Client: How does a small helical protein cover a surface where oily side chains lie among lysines and acidic groups? That is the problem at this site on terminase, and I have a 63-residue minibinder to start from.

The target, possibly a single domain of the protein: MAKAKKTYESLSTPDKIEVKKRKIKKLFKDLSSEKMQFAEGLIYQFAVASVTLERLVDEINSGEVIEDFRQGAQTLRRENPALKSYNTTIKSFTALSKSLLDLLPEKTQKQAGEELMNFATKPPGVGGS

The starting binder: SEEERRERLREGIKELLELAKKGKPKEFLEAYREFIKEFIREATITQLLVLISIYIEMAKKAQ

Modelled complex:
Amino acid sequence: MAKAKKTYESLSTPDKIEVKKRKIKKLFKDLSSEKMQFAEGLIYQFAVASVTLERLVDEINSGEVIEDFRQGAQTLRRENPALKSYNTTIKSFTALSKSLLDLLPEKTQKQAGEELMNFATKPPGVGGS
Amino acid sequence: SEEERRERLREGIKELLELAKKGKPKEFLEAYREFIKEFIREATITQLLVLISIYIEMAKKAQ
Repeated sequence: MAKAKKTYESLSTPDKIEVKKRKIKKLFKDLSSEKMQFAEGLIYQFAVASVTLERLVDEINSGEVIEDFRQGAQTLRRENPALKSYNTTIKSFTALSKSLLDLLPEKTQKQAGEELMNFATKPPGVGGS
Repeated sequence: SEEERRERLREGIKELLELAKKGKPKEFLEAYREFIKEFIREATITQLLVLISIYIEMAKKAQ
């Protein structure tokens, strides 16, 4: 293979954001051009927030819950800053996601809700791709 | 395995939906934060968006 597509996890942060943007845009491909113009800003912000959450989760999982913190000549133990940042970022992610969902036609929103319910209530070992 | 990850995701979503049905908004908000931490890479964007619509309703009820 002269050129193979990288796995998502090996991509740079800007490239991860672009992947997320493309996936999100597919959900909104049927919007009018006017609504799509508005949605592009939200899609970008959602993609940034999504990748930020992924990075913060990596920091939480790889770090200690309580870590050493230097202040002057002293070393203190404190909460991992990624946990605090995660809690703040999830609020932004949630708000952006609601704004995006509200741009979808009501029919599409209902279909998405039905698909979630169907996925969650299927017996183990049965589910969609 | 991929099937194990998918089943864990299903159970996580079921937990959130059950908390919403039982009218436990504060528990939902906490479970949602743990869900995102565990499943941000596994959940589809559509799944996340629907769960977020429910989260917003739960946040209103918790205030």

Consultant: It has to bury nonpolar surface while leaving charged groups with water or a partner. All the structures and every shift in binding discussed here come from computation, with no measurement to confirm them. Each mutant is compared with the template, meaning the best design so far.

Client: What does E2K+T46E do?

Consultant: It outperforms the starting design in silico and becomes the template. Binder position 2 has no steady contact with either side chain. Position 46, on the binder's third helix, trades the target's A112 for L27, probably through the carbon stem of the glutamate. Elsewhere, binder I13 and I52 lose touch with target A120 and T94, respectively. With both mutations arriving together, neither can take the credit.

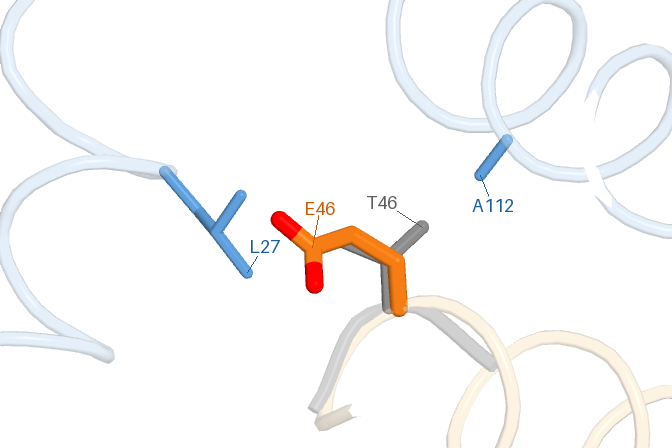
T46E beside target L27 and A112, with the old side chain in gray, the new one in orange and target residues in blue. These views use one predicted model apiece and draw its polar contacts as dashes; the text follows the consensus of the predictions, so the two can differ.

Client: How about L49F+S53T?

Consultant: This mutant underperforms in silico, so the template stays. The binder's L49 lies against target F46, S97 and L101, and phenylalanine also reaches L27, F28 and L100. Binder position 53 only grazes L101, as serine or threonine. The rigid ring may crowd a hollow that suits leucine, though the threonine could share the blame.

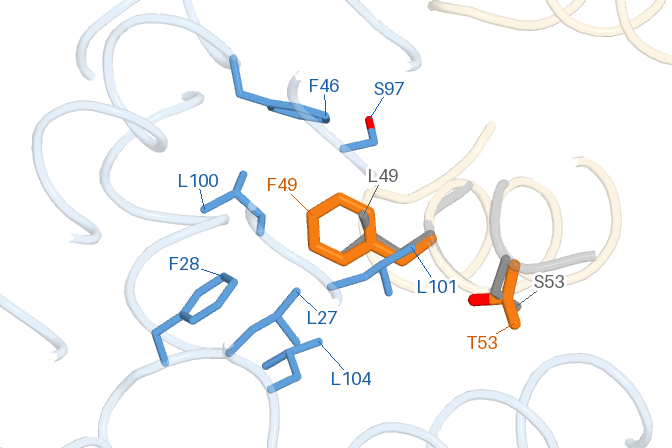
L49F+S53T with target L27, F28, F46, S97, L100, L101 and L104.

Client: And L17M+Q47N?

Consultant: It ties with the template in silico and is not kept. On the first helix, methionine retains the leucine's contacts with target L116 and M117 and adds A120. Asparagine at binder position 47 meets L116, as glutamine does. Several contacts shift elsewhere, but both mutations preserve the side chain's character, which may be why little changes overall.

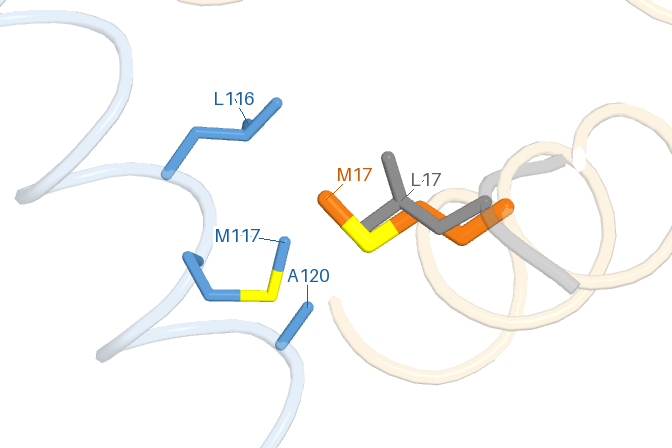
L17M near target L116, M117 and A120.

Client: What happens with I40F+I56E?

Consultant: The pair underperforms in silico and is dropped. I40, on the binder's second helix, rests on target L53 and E54, and the ring extends that to S50 and F93. At binder position 56, glutamate leaves target K98 for T94, forming no salt bridge with the lysine. Either the added bulk or the unpaired charge could be responsible.

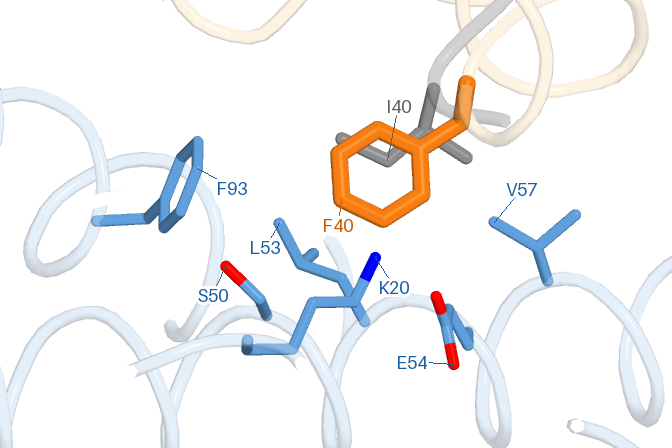
I40F among target K20, S50, L53, E54, V57 and F93.

Client: What about I56T alone?

Consultant: In silico it comes out level, and the template keeps isoleucine. Threonine lies against target K98 just as isoleucine does, while binder R33 picks up contact with target Y86. I infer that position 56, toward the end of the third helix, does not need a large hydrophobic group.

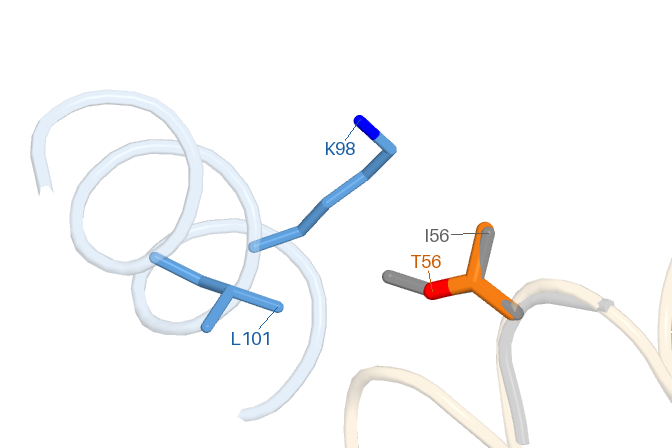
I56T with target K98 and L101.

Client: How does V50R fare?

Consultant: It underperforms by a wide margin in silico and is discarded. The binder's valine sits against target A112, G113 and L116, and arginine keeps the latter two but loses A112. Alanine and glycine let a neighboring helix come very close, so there is probably little room for a long side chain and nothing to satisfy its charge.

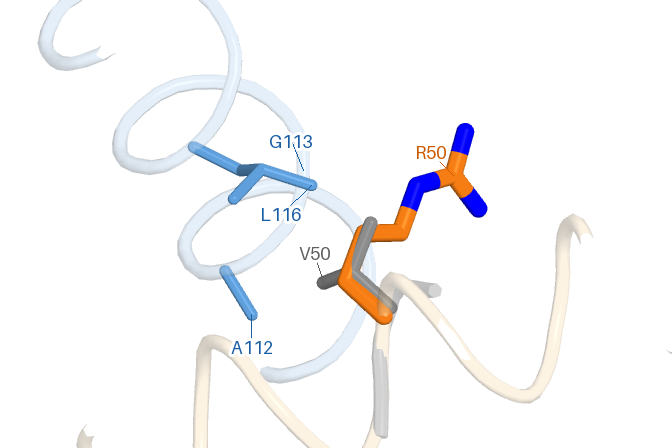
V50R facing target A112, G113 and L116.

Client: And I45T+L48Y?

Consultant: This mutant heavily underperforms in silico, leaving the template as it is. Binder I45 leans on target I24, and threonine touches both I24 and F46. At binder position 48, leucine only brushes target F93, whereas tyrosine settles against it. The added contacts don't explain the loss. Bringing hydroxyl groups into nonpolar surroundings may be costly, but I can't separate the two mutations.

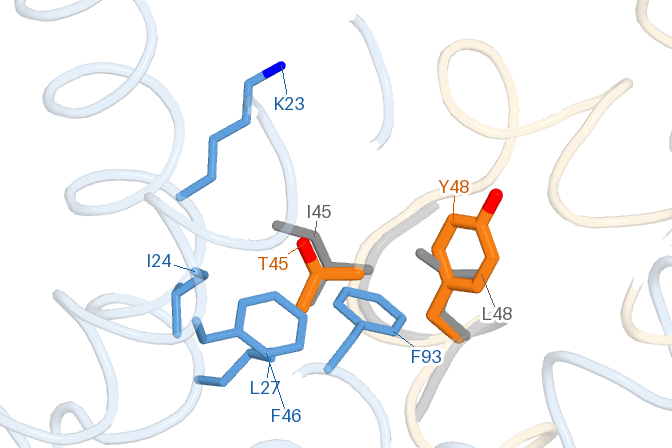
I45T+L48Y with target K23, I24, L27, F46 and F93.

Client: What does R6W give?

Consultant: Tryptophan underperforms arginine in silico, so R6 stays. Both side chains lie on target F119 from the binder's first helix, and elsewhere binder I13 gains target A120 and binder K37 gains target I60. The contacts offer no clear cause. Perhaps a flexible, charged side chain suits this spot better than a stiff ring.

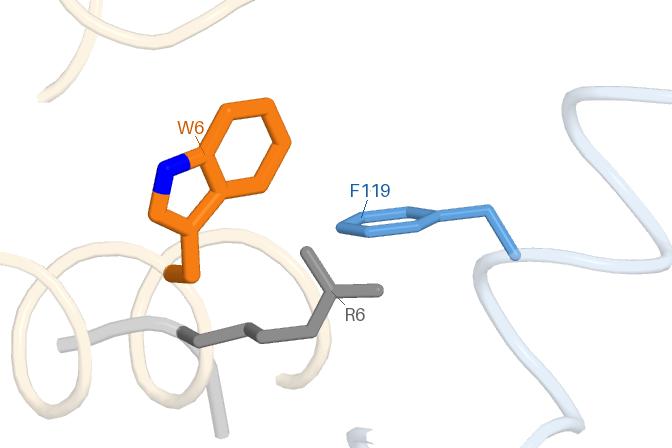
R6W against target F119.

Client: What about I36A?

Consultant: It outperforms the template in silico and is carried forward, joining E2K+T46E. Isoleucine on the binder's second helix presses against target Y86 and I90, while alanine scarcely reaches Y86. Since the gain comes with less contact, the branched side chain may be hindering the way the helices settle together.

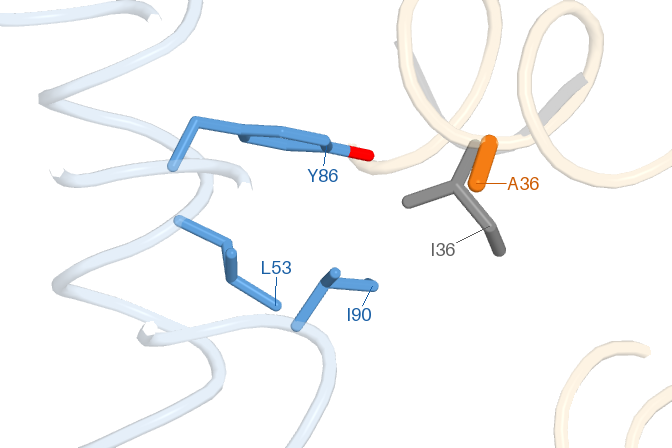
I36A near target L53, Y86 and I90.

Client: And I45E?

Consultant: In silico it underperforms badly, and isoleucine is retained. Glutamate keeps the contacts with target K23, I24 and F46 and even forms a salt bridge with target K20. Meanwhile binder K37 loses its backbone hydrogen bond to target Y86. The ion pair probably cannot repay the cost of stripping water from a carboxylate beside I24 and F46. A need for nonpolar character here would also fit the mutant containing I45T.

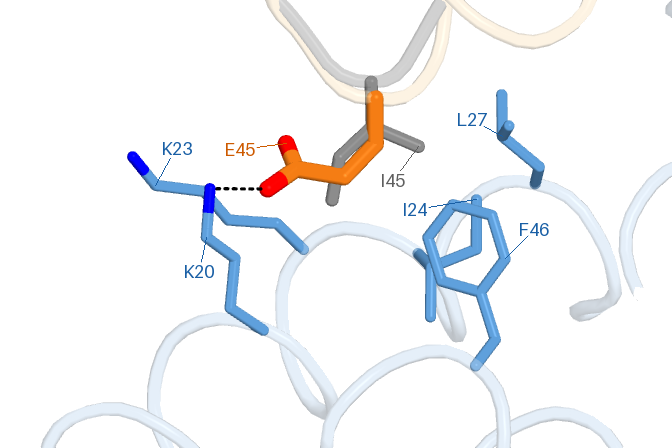
I45E among target K20, K23, I24, L27 and F46.

Client: What is the result for I52G?

Consultant: It strongly outperforms the template in silico and takes its place. The isoleucine, midway along the binder's third helix, lies on target F93 and S97, and glycine only skims T94 and S97. Elsewhere, binder Y32 gains target I90 and T94, and binder R33 gains a backbone hydrogen bond to target Y86. Glycine usually destabilizes a helix, but here removing the side chain may allow a closer fit that outweighs the penalty.

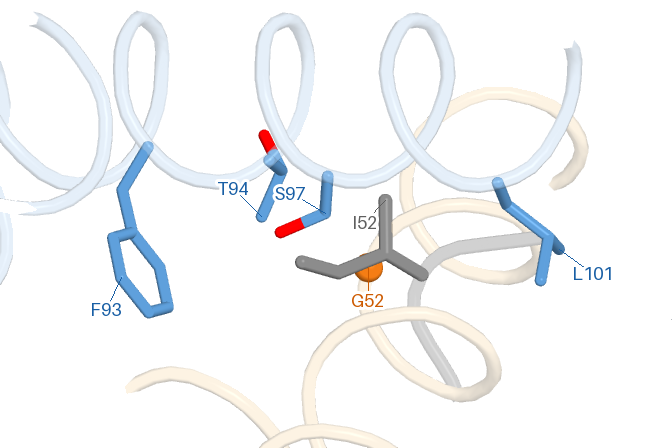
I52G opposite target F93, T94, S97 and L101.

Client: How does V50A compare?

Consultant: It makes no real difference in silico, so valine stays. Alanine gives up firm contact with target A112, G113 and L116 for light touches on L101, A112 and L116. Taken with V50R, this suggests that the position tolerates shrinking much better than it tolerates a long, charged side chain.

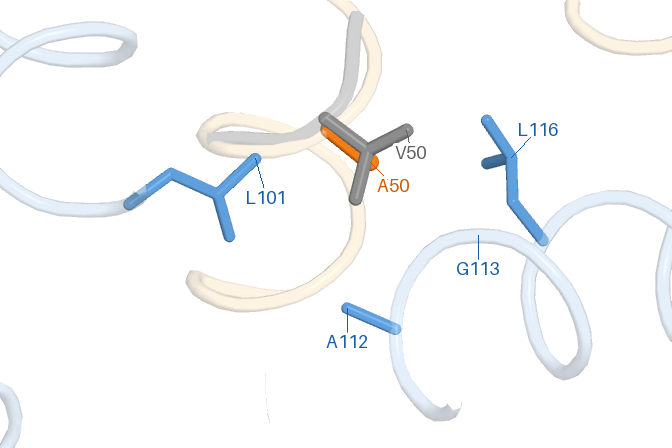
V50A with target L101, A112, G113 and L116.

Client: And R33N?

Consultant: The mutant matches the template in silico and is not adopted. Asparagine loses the arginine's contact with target I90, but the backbone hydrogen bond to target Y86 survives. A bond made by the main chain need not depend on the side chain, which may explain the tolerance.

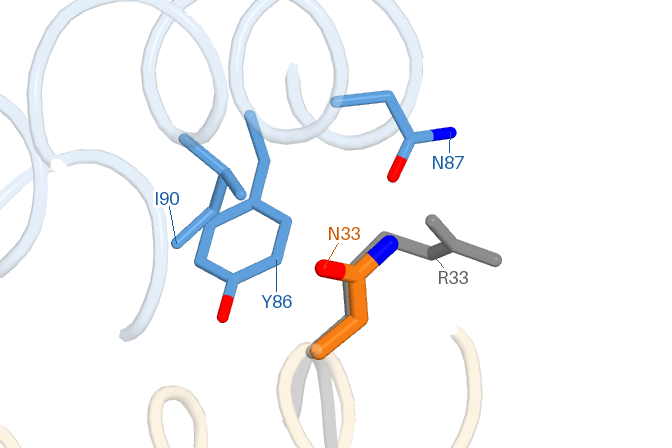
R33N beside target Y86, N87 and I90.

Client: What about E3T+L17I?

Consultant: In silico it is on a par with the template, which stands. Binder position 3 has no lasting contact before or after. Isoleucine at 17 covers target L116 and M117 as leucine does. Together with the mutant containing L17M, that suggests a medium-sized hydrophobic side chain is enough, whatever its exact shape.

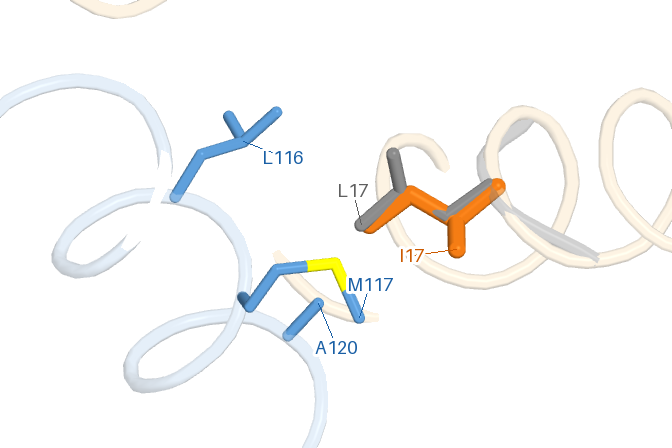
L17I near target L116, M117 and A120.

Client: Does E3K change anything?

Consultant: Performance in silico is essentially unchanged, and glutamate remains. Neither side chain holds a steady contact with the target. This spot near the binder's N-terminus probably faces solvent, where even reversing a charge matters little.

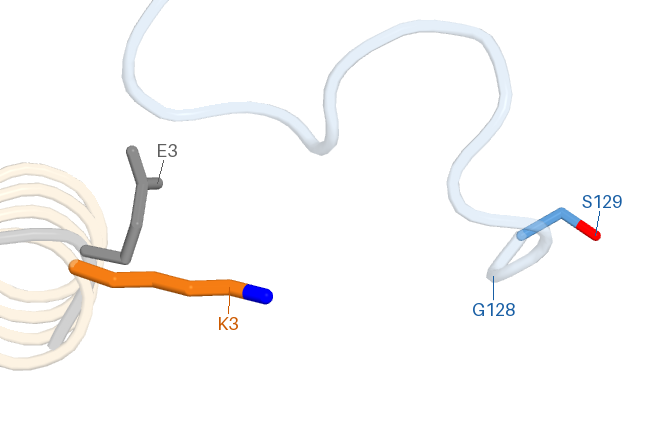
E3K with target G128 and S129.

Client: How about I56Y?

Consultant: It draws level in silico and is not carried forward. Isoleucine in this template touches target T94, A95 and K98, and tyrosine keeps the latter two. Binder E57 gains a salt bridge with K98, while binder L49 loses target L101. Those shifts may cancel, and as with I56T, the position seems accommodating toward uncharged side chains.

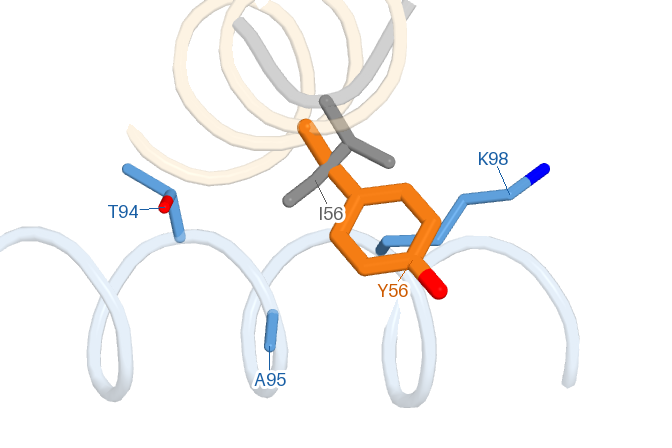
I56Y alongside target T94, A95 and K98.

Client: And E46I?

Consultant: It neither outperforms nor underperforms in silico, so E46 stays. Isoleucine keeps the contact with target L27 and adds A112. The extra nonpolar contact brings no predicted gain, which suggests that the position lies at the rim of the interface and does not rely on its charge.

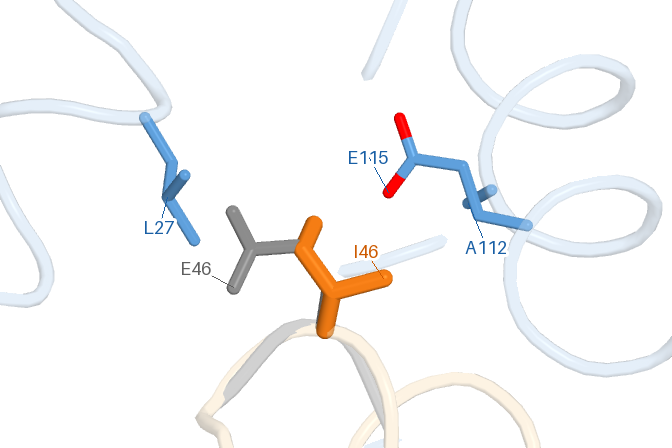
E46I with target L27, A112 and E115.

Client: What does L49Q do?

Consultant: It underperforms severely in silico and is set aside. The binder's leucine nestles among target F46, S97, L100 and L101. With glutamine, the prediction yields no reliable arrangement of the complex, so I can't describe new contacts. The likely problem is a polar amide in a largely oily hollow. The mutant containing L49F also loses, consistent with both shape and hydrophobicity mattering here.

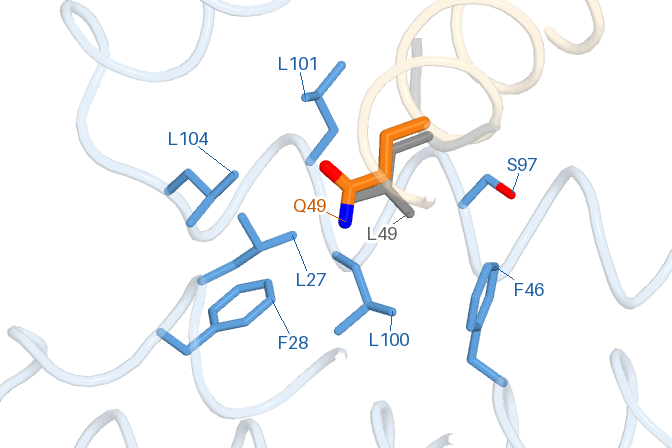
L49Q overlaid on the template's pose, with target L27, F28, F46, S97, L100, L101 and L104.

Client: And E46D?

Consultant: The two are about even in silico, and the template keeps glutamate. Aspartate still touches target L27, though it sits near the like charge of target E115. That costs nothing evident, perhaps because water screens the charges, which fits the tolerance seen with E46I.

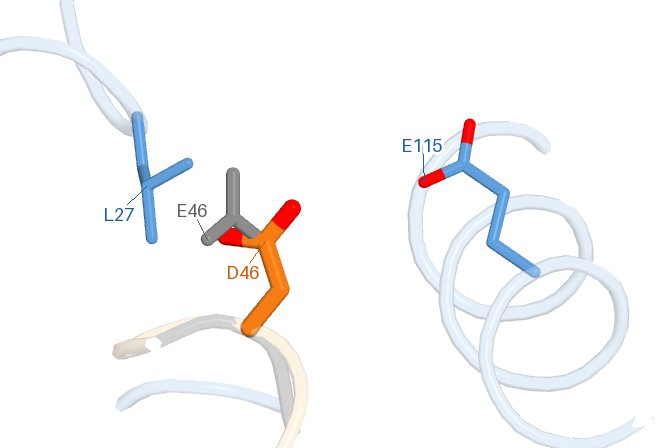
E46D near target L27 and E115.

Client: Which design is best overall?

Consultant: The one carrying E2K+I36A+T46E+I52G. It far outperforms the starting binder in silico, and its interface is predicted with confidence.

Its sequence: SKEERRERLREGIKELLELAKKGKPKEFLEAYREFAKEFIREATIEQLLVLGSIYIEMAKKAQ

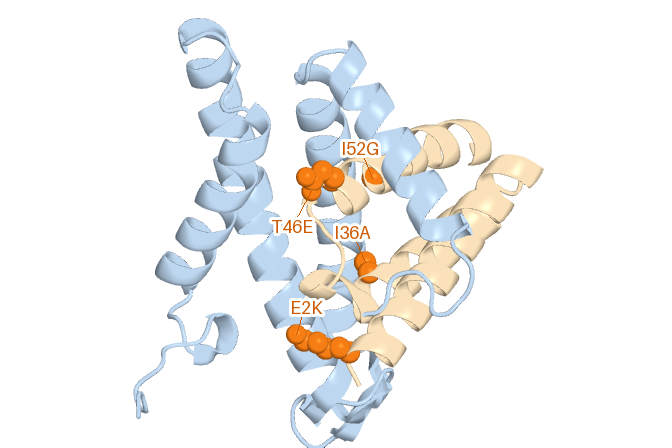
The whole final complex, with the target in pale blue, the binder in pale orange and side chains that differ from the start as orange spheres.

Client: So what does this target want from a binder?

Consultant: The predictions favor a nonpolar center on the binder's third helix: leucine at 49 for the hollow of target F46, L100 and L101, isoleucine at 45 against target I24 and L27, and valine or alanine at 50, facing target A112, G113 and L116. They also favor leaving room, with alanine at binder position 36 near target Y86 and, above all, glycine at 52 opposite target T94 and S97.

Around that center, binder I13 and a medium hydrophobic residue at 17 cover target L116, and binder R6 and R10 lie on target F119. On the second helix, Y32 and I40 meet target I90 and F93, respectively, the backbone at 33 and 37 hydrogen-bonds to target Y86, and R41 pairs with target E9 and D58. Many of those contacts are never varied alone, so their importance is inferred from the model. Binder positions 3, 33, 46 and 56 accept some variety in their side chains.

The predictions disfavor polar or charged groups at binder positions 45 and 49, even when a salt bridge forms at 45, as well as arginine at 50 and tryptophan at 6. Be wary of larger rings at 40, 48 and 49 too, although those appear only in paired mutations. At this site, a side chain that touches more of the target is often no better in silico.